# Antibody Fv mutants against a Segatella copri zinc finger CHC2-type domain-containing protein

Target sequence: MDINEIKQVPIVDFLYILGIEPVKHKASGLWYHAPYRNDRNPSLRVSTDKNVWYDYGIARGGDIFNLAGGIHQQQ

Starting Fv: VH: QVQLVQSGAEVKKPGASVKVSCKASGYIGIFDRIHWVRQAPGQRLEWMGWIHHYFGILRYSQKFQDRVTITRDTSTTTAYMELSSLRSEDTAVYYCALVLALDLSQFLEIWGQGTMVTVSS VL: DIVMTQSPDSLAVSLGERATINCKSSQSLQYFTNGKELLAWYQQKPGQPPNLLIYWASTRASGVPDRFSGSGSGTDFTLTISSLQAEDVAVYYCHQTKQEPQTFGGGTKVEIK

Predicted structure:
């Protein structure tokens, strides 16, 4: 599996397998409590169309690699 | 064509620990996960947990969380499962299995040959 | 925990005849984003590890013969062997991955009549 194929893996599916589900379903995307920090309000937006995330609490975003890396660091 | 080769059969006394290895031959993809599943004689399969080989992300079954430790060594493409405080009911074949999935659905596509662990006094 | 219940416990079928195995889950196995069923079927022969047959309830794994098919949705699922062959004698398990802990059915032993 090359890098381009991995980028096509839906972020929502990756989070679901980790037991992490969205708390809000909006037209703008799926909203989560950020799994890598103590996030009391749902600050993490996942865009299913573009398969990217953005955490408005820390002003950072990325692709599935950046999200997986952030989650790994918190274990 | 990835193959999973597990360490050999073990006989243990109650209270001991066992550490089973699972070595992958060939390529492990960046999102590939190693699951651990056991099967007591004549019983159904029982899921124990998984490790994401590349990132080291872990999930444990709550039943085993206090006694199981899953690790991996990326340099040798090997996963390990250690079960402590063994009891006779832990007698089972222990399997590792690889998920080769973009979709993250956790279907177990490639299985190791199994490792028989016998716990007897 | 999601309880997986298989029926029958054992099944004897004549060569070339149809074998039907049922699996029922205590909760829906539908994935919320795409409606796909997080249900797989495995075949296990004596002394061997399980072998993946069907995933997403109805998708045949690579190399699995056409006589194996899966169907069902929600909580009720079926594995069908349309024309039983001698090599199909095995125990068959269903498996859900929707919720941790992942759980397996109790198995259905298929024998030749």
């Amino acid at each position: 599996m090359d890098i381009n194929e991995i980028k096509q893996v839906p972020i929502v599916d990756f989070l679901y397998i980790l037991g992490i589900e969205p708390v809000k379903h909006k037209a703008s995307g799926l909203w989560y409590h950020a799994p890598y920090r103590n996030d009391r309000n749902p600050s993490l937006r996942v865009s299913t169309d573009k398969n990217v995330w953005y955490d408005y609490g820390i002003a950072r975003g990325g692709d599935i690699f950046n999200l997986a890396g952030g989650i790994h660091q918190q274990q | 064509q990835v193959q999973l080769v597990q360490s050999g059969a073990e006989v243990k006394k109650p209270g001991a620990s066992v550490k089973v290895s699972c070595k992958a031959s060939g390529y492990i993809g960046i999102f590939d996960r190693i699951h651990w599943v056991r099967q007591a004689p004549g019983q159904r399969l029982e899921w124990m947990g998984w490790i994401h080989h590349y990132f080291g992300i872990l999930r444990y079954s709550q039943k085993f969380q206090d006694r199981v430790t899953i690790t991996r060594d990326t340099s040798t493409t090997t996963a390990y499962m250690e079960l402590s405080s063994l009891r006779s009911e832990d007698t089972a074949v222990y399997y590792c299995a690889l998920v080769l999935a973009l979709d993250l659905s956790q279907f177990l596509e490639i299985w190791g040959q199994g490792t028989m662990v016998t716990v007897s006094s | 925990d999601i309880v997986m219940t298989q029926s029958p416990d054992s099944l004897a079928v004549s060569l070339g005849e149809r074998a039907t195995i049922n699996c029922k889950s205590s909760q829906s196995l539908q994935y919320f984003t795409n409606g796909k069923e997080l249900l797989a079927w495995y075949q296990q022969k004596p002394g061997q590890p399980p072998n993946l047959l069907i995933y997403w309830a109805s998708t045949r794994a690579s190399g699995v013969p056409d006589r194996f098919s899966g169907s069902g949705s929600g909580t009720d699922f079926t594995l069908t062997i349309s024309s039983l062959q001698a090599e199909d004698v095995a125990v068959y398990y269903c498996h859900q991955t929707k919720q941790e802990p992942q759980t397996f059915g109790g198995g259905t032993k298929v024998e030749i009549k």

The target is a zinc finger CHC2-type domain-containing protein from Segatella copri, possibly just one domain of it. The site is mostly helical, taking in I6, the stretch from V12 to L18, and I64, F65, A68, I71 and H72. Loops supply M1, V9, I20, E21, P22 and Q75, and a strand supplies H25.

All structures and binding outcomes here are computational estimates, and none has been measured. Numbering is sequential along each chain, with no antibody scheme applied. Binder residues are labelled heavy or light, and unlabelled residues belong to the target. Each mutant is built on, and compared with, the best design so far, called the incumbent.

## 1. Heavy F31L

Heavy F31L replaces an aromatic ring in CDR-H1 with a smaller aliphatic side chain. The starting Fv cannot be placed reliably on the target, so the phenylalanine has no known partners. Given this mutation, the mutant is expected to bind about as well as the incumbent. Its placement is also uncertain, and the starting design stays.

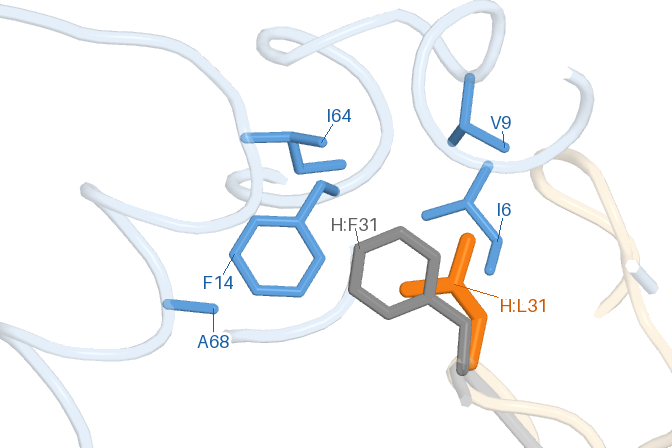
Heavy F31L near target I6, V9, F14, I64 and A68, with the old side chain in gray, the new one in orange and target residues in blue. Only one of the repeated predictions is pictured each time, with dashes for its possible hydrogen bonds; the text goes by what most predictions agree on, which may be fewer bonds.

## 2. Light F32N

Light F32N turns a CDR-L1 phenylalanine, whose contacts are undefined, into a small polar amide. It is likely a setback and is dropped. The mutant has no dependable docking either, so losing useful hydrophobic surface is only a possible explanation.

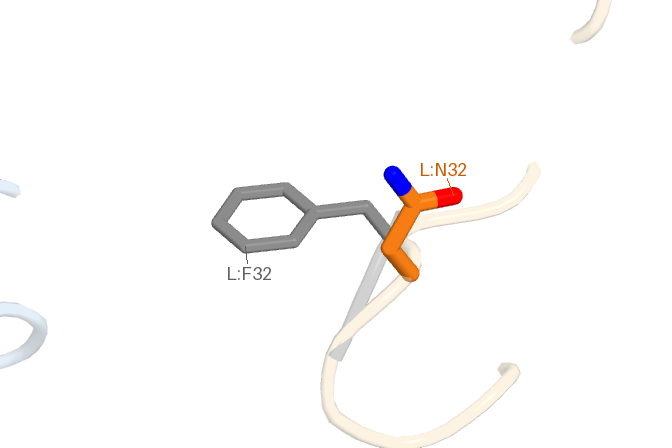
Light F32N, with the old binder laid onto the new pose and no target residue near enough to draw.

## 3. Light K98Y

Light K98Y trades a positive charge in CDR-L3 for an aromatic ring. The lysine has no assignable partner. In the prediction, the mutation renders the binder less potent, and it is not kept. With the complex still uncertain, no contact accounts for the decline.

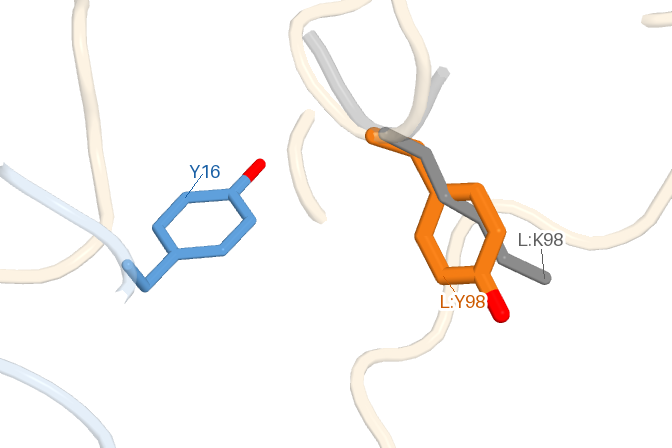
Light K98Y near target Y16, with the old binder laid onto the new pose.

## 4. Light L38G

Light L38G removes the side chain of a CDR-L1 leucine with no established target contacts. Predicted affinity weakens, so the leucine stays. No trustworthy pose emerges, though glycine can in general loosen a loop and deprive its neighbors of support.

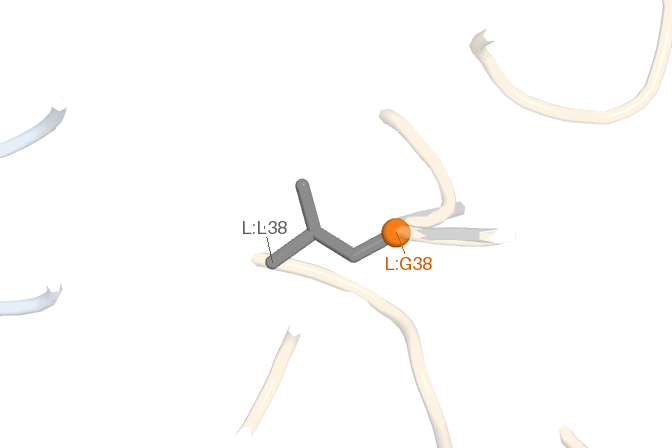
Light L38G, with the old binder laid onto the new pose and no target residue within drawing range.

## 5. Heavy Q106N

Heavy Q106N shortens a CDR-H3 amide by one methylene. What the glutamine touches is unknown at this stage. Should this mutation be made, recognition of the target is predicted to deteriorate, and it is set aside. Shorter reach may matter, but the placement is too uncertain to show it.

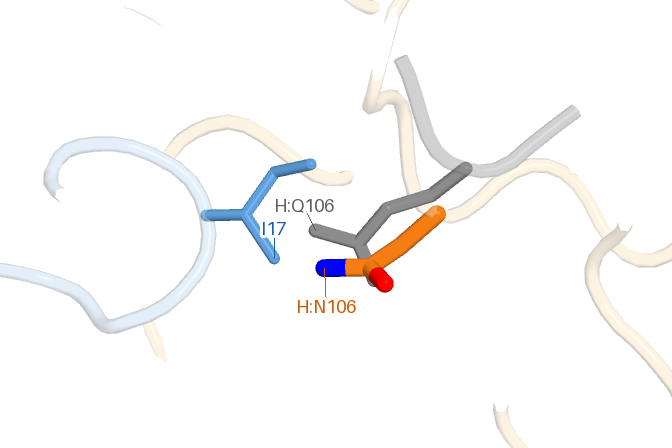
Heavy Q106N beside target I17.

## 6. Heavy L104D

Heavy L104D puts a carboxylate in place of a CDR-H3 leucine whose partners cannot yet be identified. The mutant is expected to fall short of the incumbent and is discarded. It too lacks a reliable pose. Aspartate is costly to strip of water, so it would be a poor substitute if this position needs to be buried.

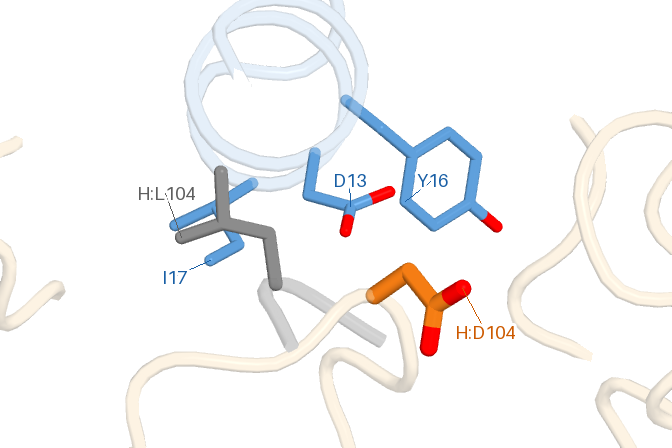
Heavy L104D near target D13, Y16 and I17, with the old binder laid onto the new pose.

## 7. Light L38R

Light L38R gives the same unplaced CDR-L1 leucine a long, positively charged side chain. This is likely a step backward, and the starting design remains the incumbent. Docking is still unresolved. Since glycine and arginine both fare worse, the leucine itself may be useful, perhaps in shaping the loop.

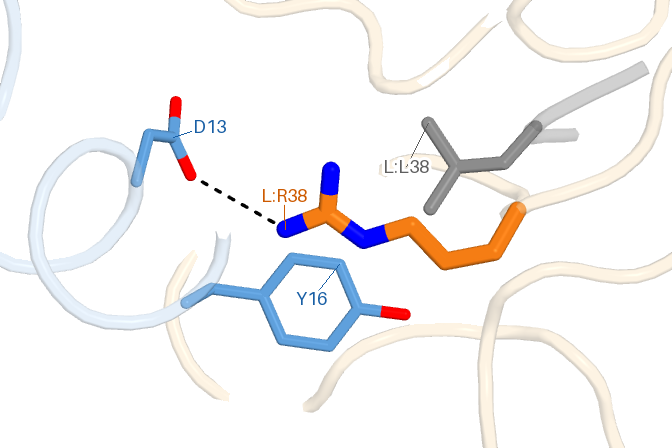
Light L38R near target D13 and Y16.

## 8. Light Y31R+T33L

Light Y31R+T33L adds a positive charge and a hydrophobic side chain to CDR-L1. Neither old residue has defined contacts. The pair renders the binder more potent in the prediction, and this mutant becomes the incumbent.

The Fv now has a credible pose. Light R31 lies against Y16 and forms a salt bridge with E21, while light L33 rests on P22. Arginine suits an aromatic ring next to an acid, and leucine suits the nonpolar ring of proline. Together they plausibly anchor the loop, but neither is tested alone, so the credit is shared.

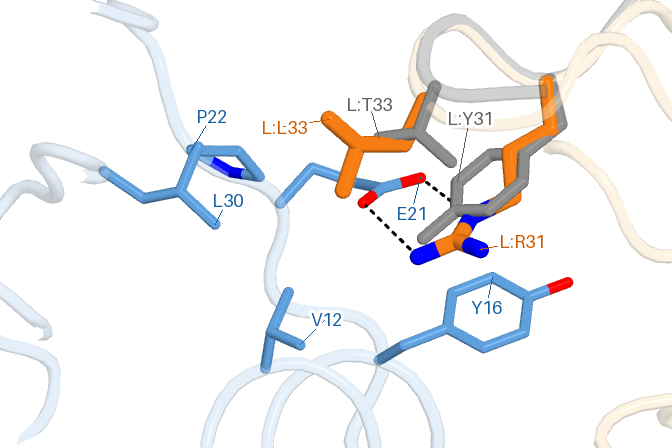
Light Y31R+T33L with target V12, Y16, E21, P22 and L30, the old binder laid onto the new pose.

## 9. Heavy A101G

Heavy A101G deletes a CDR-H3 methyl group that sits against I17. Computed affinity improves, and the mutation is carried forward.

The glycine only grazes I17. Elsewhere, heavy F31 now meets I17 and light F32 meets H25, while heavy Q106 loses a hydrogen bond to the Y16 backbone. The gain may come from the Fv settling differently in this background, since the mutated residue itself makes less contact.

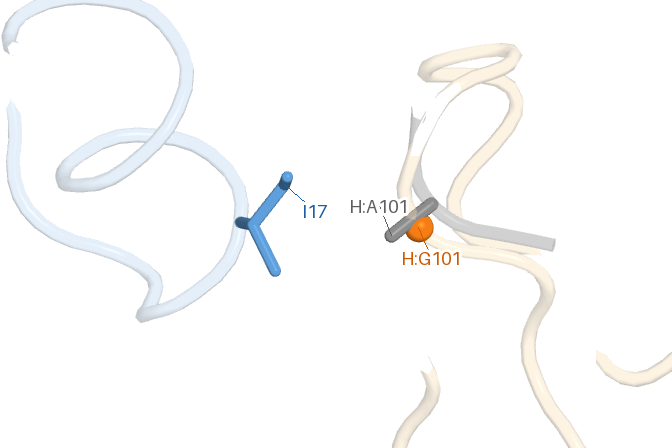
Heavy A101G beside target I17.

## 10. Heavy Q106N

Heavy Q106N is tried again, now with the glutamine lying against Y16. With this mutation, recognition of the target is predicted to worsen, so the glutamine stays.

Asparagine merely brushes Y16 and I17. The hydrogen bonds from heavy R33 to the I17 backbone and from the heavy G56 backbone to Q75 also disappear. The shorter amide fares worse in both backgrounds, which suggests that glutamine's length helps seat CDR-H3.

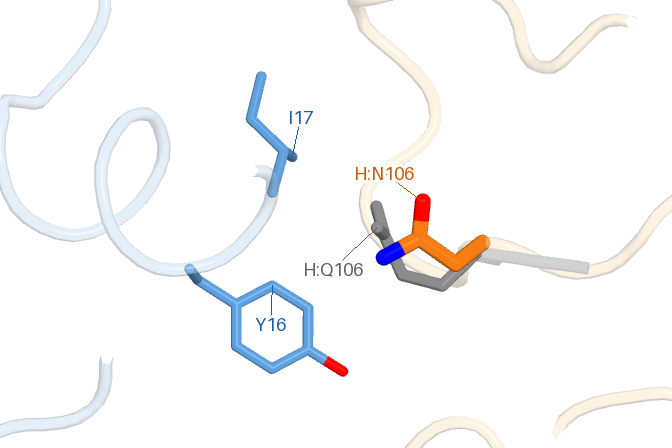
Heavy Q106N beside target Y16 and I17.

## 11. Heavy L58I

Heavy L58I moves the branch point of a CDR-H2 side chain. The leucine's contact is a hydrogen bond from its backbone to Q75. The mutant is expected to equal the incumbent, which stays in place.

Isoleucine holds no lasting contact with the target here, but heavy Q106 regains its hydrogen bond to the Y16 backbone. The loss and the gain may offset each other.

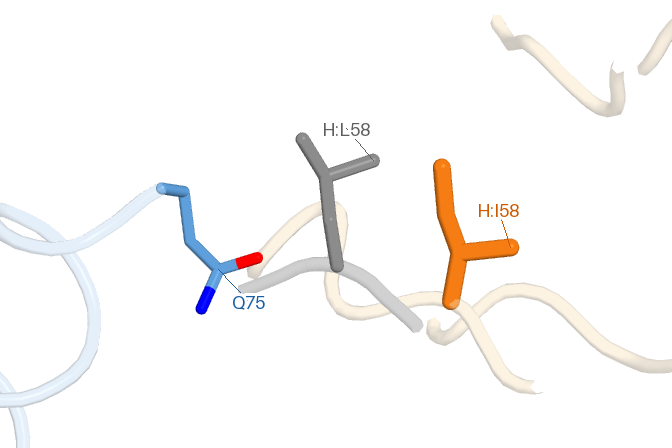
Heavy L58I near target Q75.

## 12. Heavy I30V+L58I+G101A

Heavy I30V+L58I+G101A changes all three heavy CDRs. In the incumbent, heavy I30 touches I6, the heavy L58 backbone bonds to Q75, and heavy G101 skims I17. The combination is likely an improvement and becomes the incumbent.

Heavy V30 contacts M1 as well as I6, heavy I58 keeps the backbone bond to Q75, and the restored heavy A101 sits against I17 again. A better fit to these nonpolar residues may explain the gain, but no single mutation can claim it. Heavy L58I alone is neutral, and the earlier gain with glycine at heavy 101 suggests that the preference there depends on context.

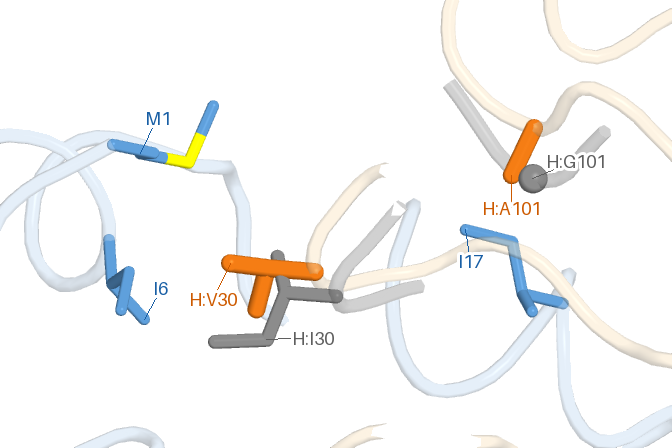
Heavy I30V+G101A with target M1, I6 and I17.

## 13. Heavy R33L

Heavy R33L replaces a CDR-H1 arginine that leans on I17 and hydrogen-bonds to its backbone. The mutation renders the binder far more potent by prediction, and the mutant takes over as incumbent.

Leucine keeps the nonpolar contact with I17 and gives up the hydrogen bond. The arginine has no salt bridge to the target, so holding its charge against a hydrophobic surface probably costs more than that bond repays.

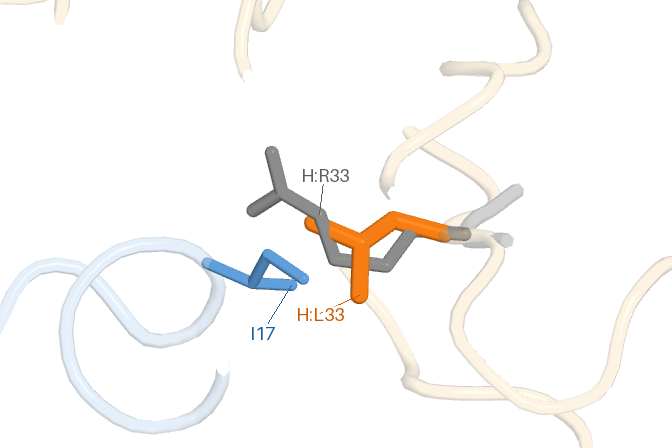
Heavy R33L beside target I17.

## 14. Heavy F55L+L104I

Heavy F55L+L104I alters two hydrophobic residues. Heavy F55 in CDR-H2 nestles against F14, F65 and A68, and heavy L104 in CDR-H3 lies along D13, Y16 and I17. Predicted affinity weakens sharply, and both mutations are dropped.

The Fv can no longer be placed with confidence. Leucine lacks the flat ring that suits the target's phenylalanines, and isoleucine's branch near the backbone may fit poorly against the helix. Either or both could be responsible.

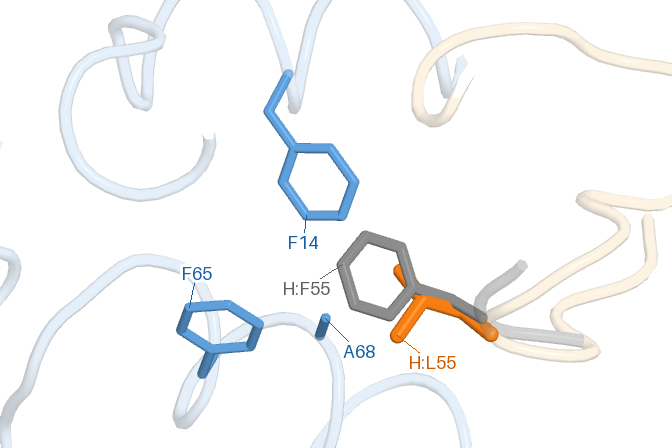
Heavy F55L with target F14, F65 and A68, the mutant laid onto the earlier design's pose.

## 15. Heavy I57F

Heavy I57F enlarges a CDR-H2 residue that fits against L18, I71 and H72. Should it be made, recognition of the target is predicted to deteriorate greatly, so the isoleucine stays.

The ring keeps those partners and also reaches F14, A68 and Q75. However, heavy F55 loses F65, and heavy I58 no longer rests against Q75. The extra bulk appears to displace its neighbors, so touching more of the target does not give a better fit.

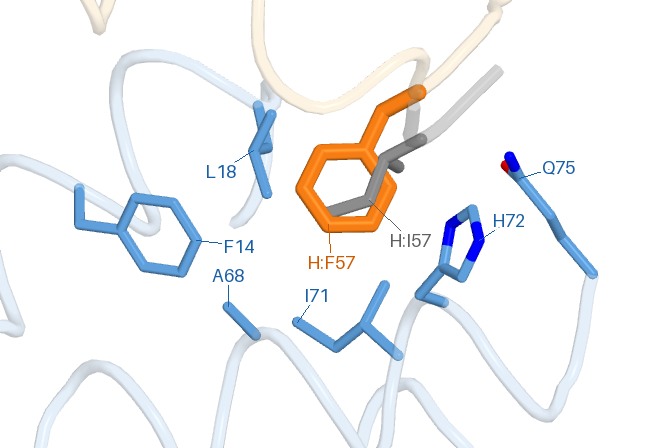
Heavy I57F among target F14, L18, A68, I71, H72 and Q75.

## The best design and what the target wants

The best design is mutant 13, which carries heavy I30V+R33L+L58I and light Y31R+T33L, with heavy 101 back at alanine. It is predicted to bind far better than the starting Fv, and its modelled interface is confident.

Final Fv: VH: QVQLVQSGAEVKKPGASVKVSCKASGYIGVFDLIHWVRQAPGQRLEWMGWIHHYFGIIRYSQKFQDRVTITRDTSTTTAYMELSSLRSEDTAVYYCALVLALDLSQFLEIWGQGTMVTVSS VL: DIVMTQSPDSLAVSLGERATINCKSSQSLQRFLNGKELLAWYQQKPGQPPNLLIYWASTRASGVPDRFSGSGSGTDFTLTISSLQAEDVAVYYCHQTKQEPQTFGGGTKVEIK

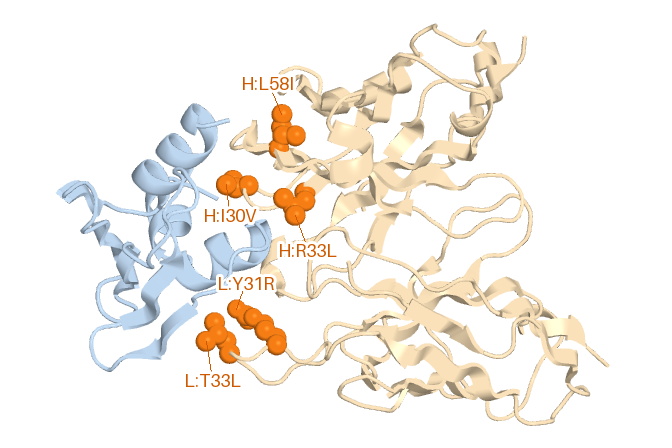
The whole final complex, with the target in pale blue, the binder in pale orange and side chains that differ from the start as orange spheres.

The predictions favor a closely fitted hydrophobic surface centered on I17. Leucine is strongly preferred to arginine at heavy 33, and heavy A101 and the long amide of heavy Q106 also meet I17. Heavy L104 covers D13, Y16 and I17. Heavy V30, F31 and L102 extend the nonpolar cover toward M1, I6 and V9, with heavy F31 also reaching F14, I17 and I64.

In CDR-H2, the favored arrangement is an aromatic ring at heavy 55 against F14, F65 and A68, beside a compact aliphatic residue at heavy 57 against L18, I71 and H72. Heavy W50 also covers L18. Hydrogen bonds run from heavy R59 to the L18 backbone and from the heavy G56 and I58 backbones to Q75.

In CDR-L1, the models favor arginine at light 31, where E21 offers a countercharge, together with hydrophobic residues at light 32 and 33 over H25 and P22.

The predictions disfavor unpaired charge against I17, extra bulk at heavy 57, a shorter amide at heavy 106, and the joint change of heavy F55 and L104. Aspartate at heavy 104, asparagine at light 32, tyrosine at light 98, and glycine or arginine at light 38 also fare worse, though these are tested only without a reliable pose.